Designing a minibinder against an OmpH family protein from Nisaea

The target is an OmpH family outer membrane protein from Nisaea, and the sequence used here may be just one domain of it. The binding site is mostly helical, with a little strand and loop, and it mixes hydrophobic side chains with charged and polar ones.

The target sequence: MDKIPPVSVAVVDAQLIMRQSEAAKVIRDQIEARRKIYEKDFQQRESGVREAEKALAQQRNILANDVFQARLREHQENVAALQRDGQSMKHQLDQAFGRANAKVRQAMIEIVADVAEESGVGLVLFKNQIFLGDRKIDLTEEIMKRLNQSLPSVEVTFSENGN

The starting binder, 93 residues long: SELEEEIEELKELIDKLEEEVKKSEDYDWLVKKLRKIEKLYRKIKKKNNKKTSKKLKKVERKLKKLTMMIGMAVYMEKHPDDFYSDYRKMINS

Predicted structure:
């Protein structure tokens, strides 16, 4: 047996699994729910900053200069803080998604490896690595079924270390 | 018996790295560890005999699984837009 033995090949649409598995959908729902909370809070604070700016402008000719300058400085600090908090909220959503999505990826990868061993497959390709393939070698439906059974949901944890 | 001990050590290294694949995002480190395991496996395979053949074959199956897992993890890490672009749209919308 000096020849290279034949190798069975399978294809997995990992893009579809990472987009449409039950866990992936539950993750996106949790991220969207938190994003809406952050957006509402940000909009309320932005409105408050805009009202304070109007009030300060009306008082320019009424206040003593040192009082006006102190209030202007405070307003500018509040605007800067709002901008930083907006970026921090986006960063928190990104990190939360990354942690949750890694759990789905890791479960999918293990299931693909298990199915490949059970099926005698020696090479697995992701569907985006190939130009055309026979549908008979596509394991995506079986992988999706097992993933949805073993990991139907992932709880998204949002960081409290907002720095 | 010495070869059997080496096969068991190889198995333990594979099992440990398989657990690290589930936790770690340091894919360069994972690949480096896999390459060291493959070198050890090749040395052990050269020494293999009929007495140890079944035990080594079990370890070979574990190594194939581990290689497949690391390869998929590395590919997905290097091509994040192929797998995660919908996330960026959701956060920035």
């Amino acid at each position: 047996m000096d020849k290279i033995p034949p190798v069975s090949v399978a294809v997995v649409d990992a893009q579809l699994i990472m987009r449409q598995s039950e866990a992936a959908k539950v993750i996106r729902d949790q991220i969207e729910a938190r994003r809406k909370i952050y957006e509402k809070d940000f909009q309320q604070r932005e409105s408050g900053v805009r009202e304070a700016e109007k009030a300060l402008a009306q008082q320019r000719n009424i206040l003593a200069n040192d009082v006006f300058q102190a209030r202007l400085r405070e307003h500018q600090e509040n605007v800067a803080a709002l901008q930083r908090d907006g970026q921090s909220m986006k960063h928190q959503l990104d990190q939360a998604f990354g942690r949750a999505n890694a759990k789905v990826r890791q479960a999918m990868i293990e299931i693909v490896a298990d199915v490949a061993e059970e099926s005698g497959v020696g090479l697995v390709l992701f569907k985006n690595q190939i130009f055309l393939g026979d549908r008979k070698i596509d394991l995506t439906e079986e992988i999706m079924k097992r993933l949805n059974q073993s990991l139907p949901s992932v709880e998204v944890t949002f960081s409290e270390n907002g720095n | 018996s010495e070869l059997e001990e080496e096969i068991e050590e190889l198995k333990e290294l594979i099992d440990k790295l398989e657990e690290e694949v589930k936790k770690s995002e340091d894919y360069d480190w994972l690949v480096k560890k896999l390459r060291k395991i493959e070198k050890l496996y090749r040395k052990i395979k050269k020494k293999n005999n009929k007495k140890t053949s079944k035990k080594l074959k079990k370890v070979e199956r574990k190594l194939k699984k581990l290689t497949m897992m690391i390869g998929m993890a590395v590919y997905m890490e290097k091509h994040p837009d192929d797998f995660y672009s919908d996330y960026r749209k959701m956060i920035n919308s």

The binder lays its third helix across target residues I109, V112, A113 and F126, while the following loop and fourth helix reach toward Q15, I31 and F97. All structures and binding effects described here are computed, and none is measured. Each step makes one mutation in the reference, meaning the best design so far, which at first is the starting binder.

The first step is M76V, in the binder's third helix. The methionine lies against target residues M18, R105, M108, I109 and F126. Predicted binding is much weaker. Valine still meets R105 and F126 but loses the others, and new contacts from binder Y75 and D82 do not compensate. The short, branched side chain probably cannot fill the space that methionine reaches, so M76 stays.

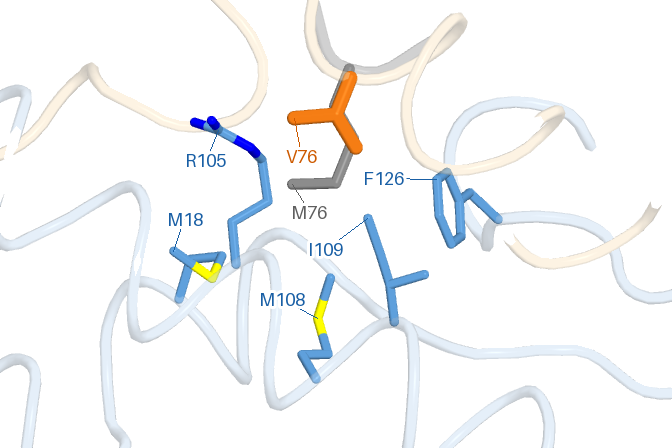
M76V with target residues M18, R105, M108, I109 and F126, showing the old side chain in gray, the new one in orange and the target's residues in blue. Throughout, dashed lines are the polar contacts of just the one model drawn; some don't hold up in repeat predictions, and the text doesn't count them.

In the first helix, K22D replaces a lysine that forms a salt bridge with the target's E110. Predicted affinity is lower, and the lysine is kept. The aspartate rests against target Q106 and the bridge is gone. Reversing the charge near an acidic residue may cost more than simply losing the pair, though this mutation cannot separate those effects.

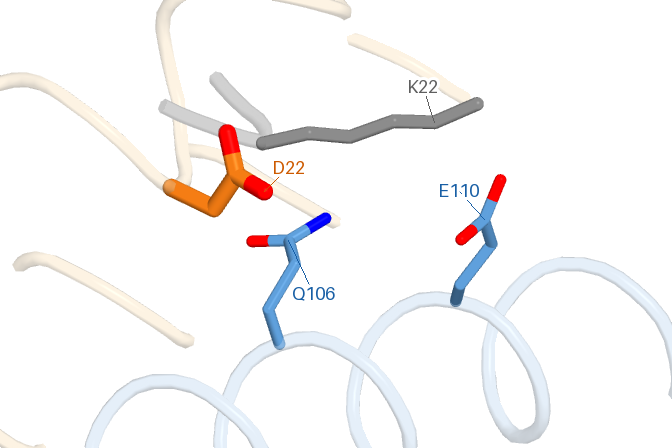
K22D beside target residues Q106 and E110.

E25A shortens a glutamate in the loop after the first helix, where it has no lasting contact with the target. Predicted binding is about the same. Alanine makes no steady contact either, so there seems to be little to gain or lose, and the reference is unchanged.

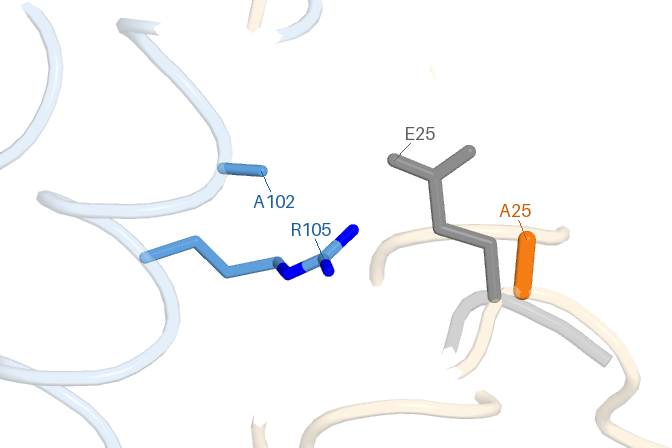
E25A, drawn with A102 and R105 of the target.

Next comes D82N, in the loop after the third helix. The aspartate hydrogen bonds to the target's N128 and, through the backbone, to Q15. The mutation leaves predicted affinity essentially where it was and is not adopted. Asparagine sits against N128 without either bond, which suggests that these bonds add little overall, perhaps because water can satisfy the same groups.

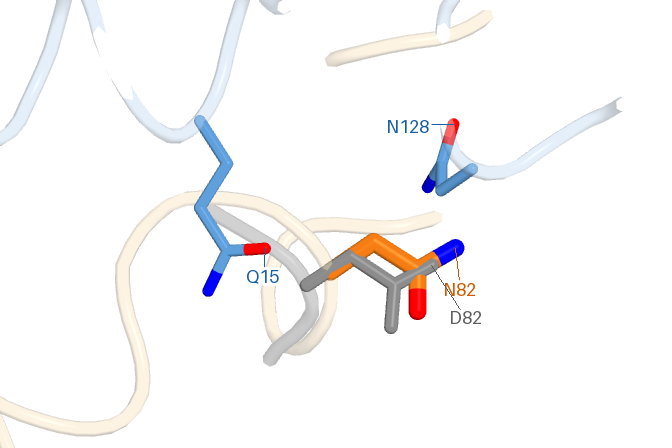
D82N with target residues Q15 and N128.

V21F puts an aromatic ring in the first helix, where valine only grazes the target's Q106. Predicted binding is stronger, and this design becomes the reference. The phenylalanine settles against Q106, plausibly covering surface that valine is too short to reach. Other contacts shift too: binder E25 pairs with target R105, and binder K65 with target E117. Binder E18 no longer sits close to the like charge of target E110, while K22 gives up its bridge to that residue. The benefit may come from this rearrangement as well as from the ring itself.

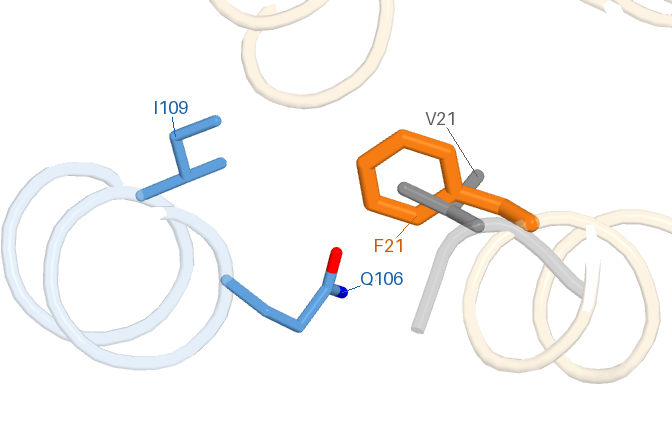
V21F alongside the target's Q106 and I109.

Back in the third helix, M68P replaces a methionine that touches target residues A116 and V124. Predicted affinity is far lower, so M68 remains. Proline has no stable contact with the target. The binder also loses the links from E25 to target R105 and from D82 to target N128, although Y84 and D86 pick up contacts. Proline lacks the backbone NH that a helix needs for hydrogen bonding, so the likely damage is both lost packing and a distorted helix.

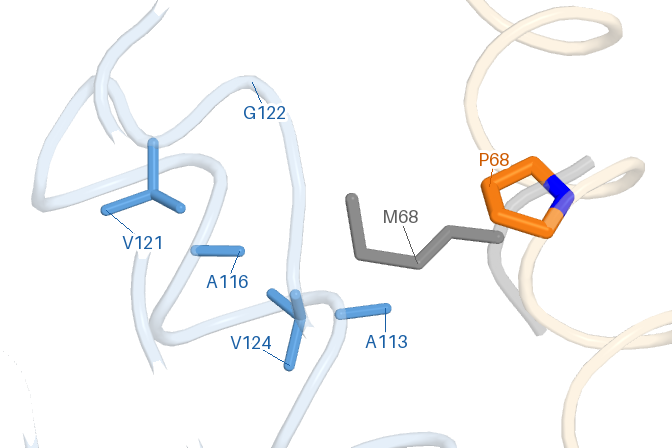
M68P with target residues A113, A116, V121, G122 and V124.

One turn earlier in that helix, K64L changes a lysine that just brushes the target's V121 and G122. There is no clear change in predicted binding, and the lysine stays. Leucine only skims G122. Meanwhile binder F21 gains contact with target I109, and M68 loses target A116. Position 64 appears too peripheral for a hydrophobic side chain to bury much surface.

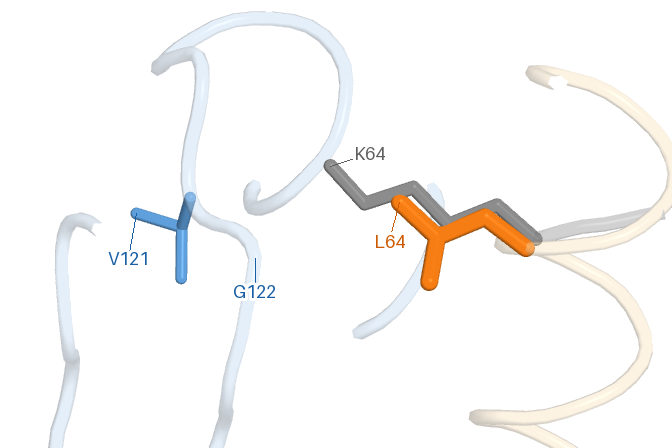
K64L near V121 and G122 of the target.

M90I alters the fourth helix, where methionine leans on the target's I31 and E32. Predicted affinity holds about level, and the mutation is left behind. Isoleucine touches R28 and E32 instead. Binder Y87 shifts, leaving target I31 and trading its bonds to the backbone of L93 and D94 for one to A24, while F21 and Y84 gain contacts. This end of the binder seems able to settle in more than one comparable way.

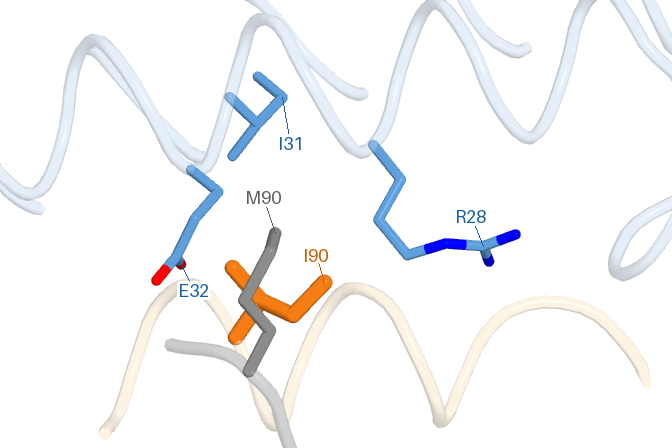
M90I with target residues R28, I31 and E32.

With Y84D, a loop tyrosine lying against the target's F97 and N101 becomes a small acid. Predicted binding barely moves, and Y84 is retained. The aspartate has no persistent target contact, and binder M76, D86 and Y87 each give up an interaction. However, binder R88 now touches F97 and forms a salt bridge with target D94, and Y87 meets target R28. These gains may offset the missing ring.

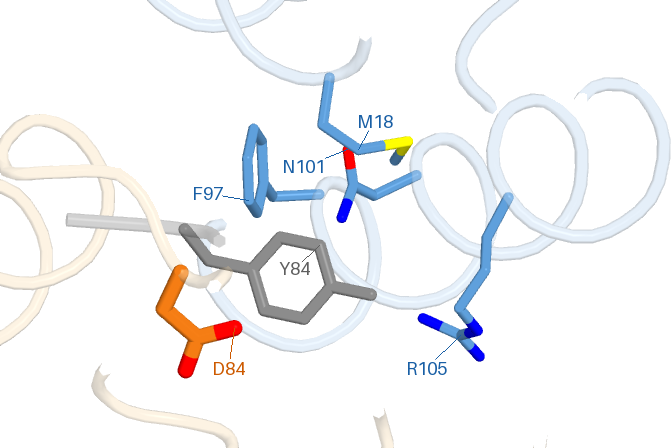
Y84D, shown with target residues M18, F97, N101 and R105.

Y87Q replaces a well-connected residue in the fourth helix. The tyrosine contacts target I31, D94 and F97, and it hydrogen bonds to D94 and to the backbone of L93 and D94. Predicted affinity is higher, and the mutation joins V21F in the reference. Glutamine keeps the bonds to D94 and the contact with F97, lets go of I31 and L93, and adds a hydrogen bond to N101. Its flexible amide can both donate and accept, which may suit the space between D94 and N101 better than a bulky ring does. Binder R61 also pairs with target E117, while Y84 meets target M18 and D86 meets target R28, so the gain may be spread out.

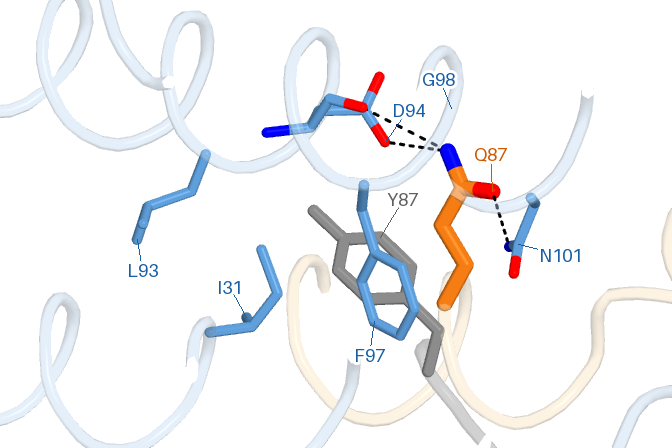
Y87Q among target residues I31, L93, D94, F97, G98 and N101.

A73W adds bulk to the third helix, at an alanine that hardly reaches the target's I109. Predicted binding is roughly unchanged, so the alanine stays. Tryptophan packs against I109 and R105, but binder E25 and Y27 both lose their polar links to R105. The ring may simply exchange one way of engaging that arginine for another.

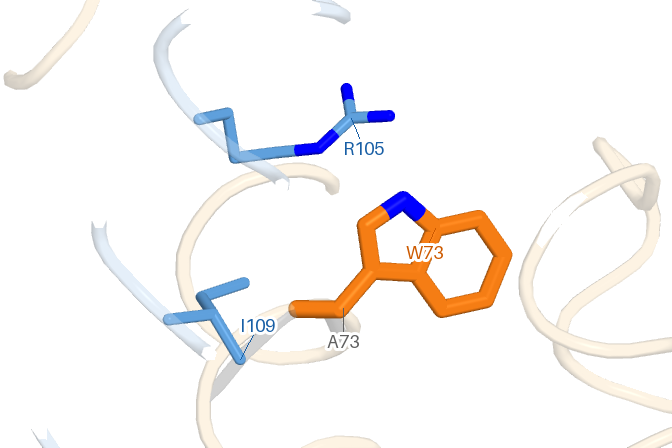
A73W with the target's R105 and I109.

Next door, M72F changes a methionine nestled against target I109, V112 and F126. The result is weaker predicted binding, and the reference keeps M72. Phenylalanine holds all those contacts and adds V124, so the contacts alone do not explain the drop. One possibility is that a rigid ring fits this hydrophobic patch less comfortably than a flexible chain.

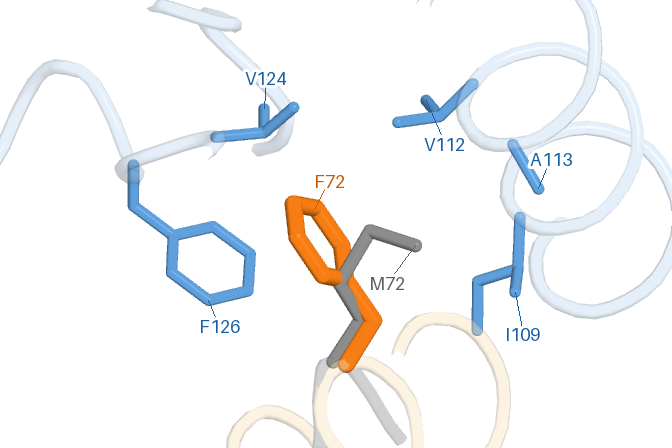
M72F with target residues I109, V112, A113, V124 and F126.

E25R returns to the loop glutamate, which in the current reference forms a salt bridge with the target's R105. Predicted affinity is much the same, and the mutation is not carried forward. The new arginine puts a positive charge close to R105, with no evident penalty. Together with the earlier alanine, this suggests a tolerant position, perhaps exposed enough for water to screen the charges.

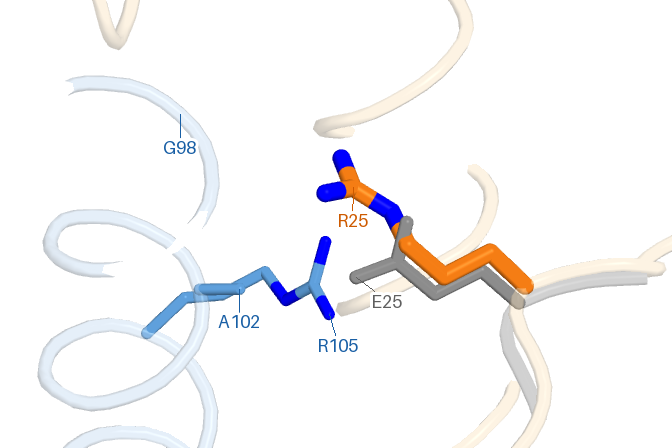
E25R, drawn with G98, A102 and R105 of the target.

In the second helix, Y27F removes the hydroxyl from a tyrosine that hydrogen bonds to target R105. Little happens to predicted binding, and Y27 remains. Phenylalanine is left in only faint contact with the arginine, so the bond probably contributes little.

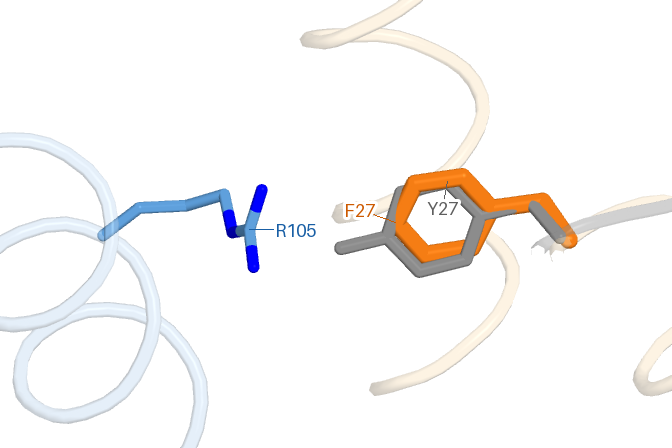
Y27F beside target residue R105.

Y75F makes the same substitution in the third helix, where the tyrosine rests on the target's F126 and Q129. Predicted affinity shows no real difference, leaving the reference as it is. Phenylalanine keeps both contacts, which suggests that the ring does the packing and the hydroxyl is dispensable.

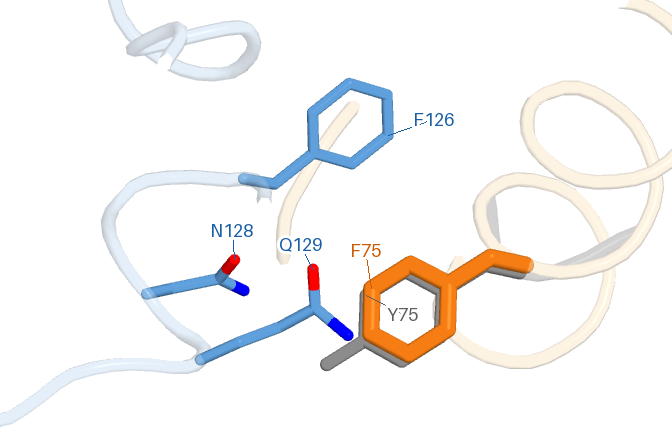
Y75F with target residues F126, N128 and Q129.

Y27Q swaps the second-helix tyrosine, hydrogen bonded to target R105, for a flexible amide. Predicted binding stays about even, and the tyrosine is kept. Glutamine finds no regular partner on the target. Taken with Y27F, this implies that neither the hydroxyl nor the ring matters much here.

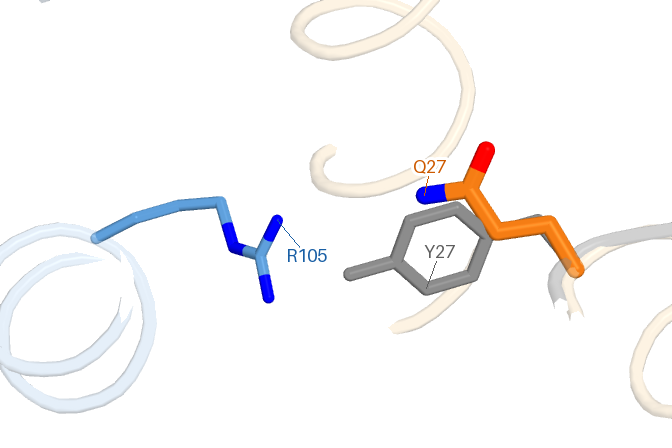
Y27Q near the target's R105.

The best design overall carries V21F and Y87Q. Its predicted binding is much stronger than that of the starting binder, and its interface is modelled with confidence.

The final sequence: SELEEEIEELKELIDKLEEEFKKSEDYDWLVKKLRKIEKLYRKIKKKNNKKTSKKLKKVERKLKKLTMMIGMAVYMEKHPDDFYSDQRKMINS

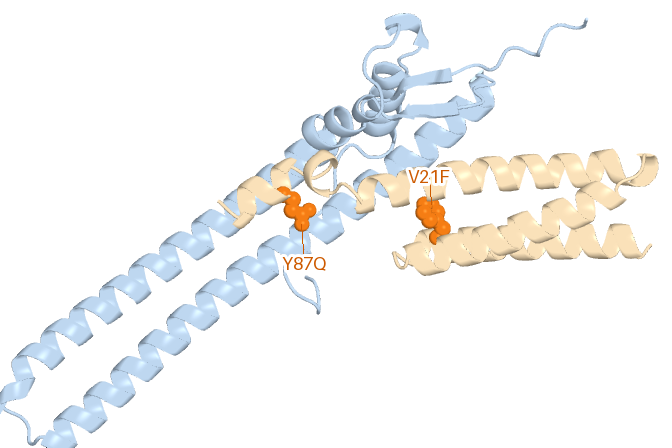
The whole final complex, with the target in pale blue, the binder in pale orange and the side chains that differ from the start as orange spheres.

For this target, the predictions favor an intact third helix with long, flexible hydrophobic side chains. Binder M76 reaches target M18, M108 and F126, M72 covers I109, V112 and F126, and M68 lies on A113, A116 and V124. On either side of that core, they favor phenylalanine at binder position 21, against target Q106, and glutamine at 87, bonded to target D94 and N101. Binder M69, F83 and I91 add packing in the model, and R61 and K65 pair with the target's acidic D114 and E117, but none of these is tested by mutation.

The changes to avoid, as predicted, are a short branched side chain at binder position 76, phenylalanine at 72, proline at 68 and, at least in the starting design, aspartate at 22. Positions 25, 27, 64, 73, 82, 84 and 90 tolerate the substitutions tried, and 75 does as well with phenylalanine as with tyrosine. An extra contact or salt bridge is no guarantee of higher predicted affinity here, and the fit of each side chain appears to matter more.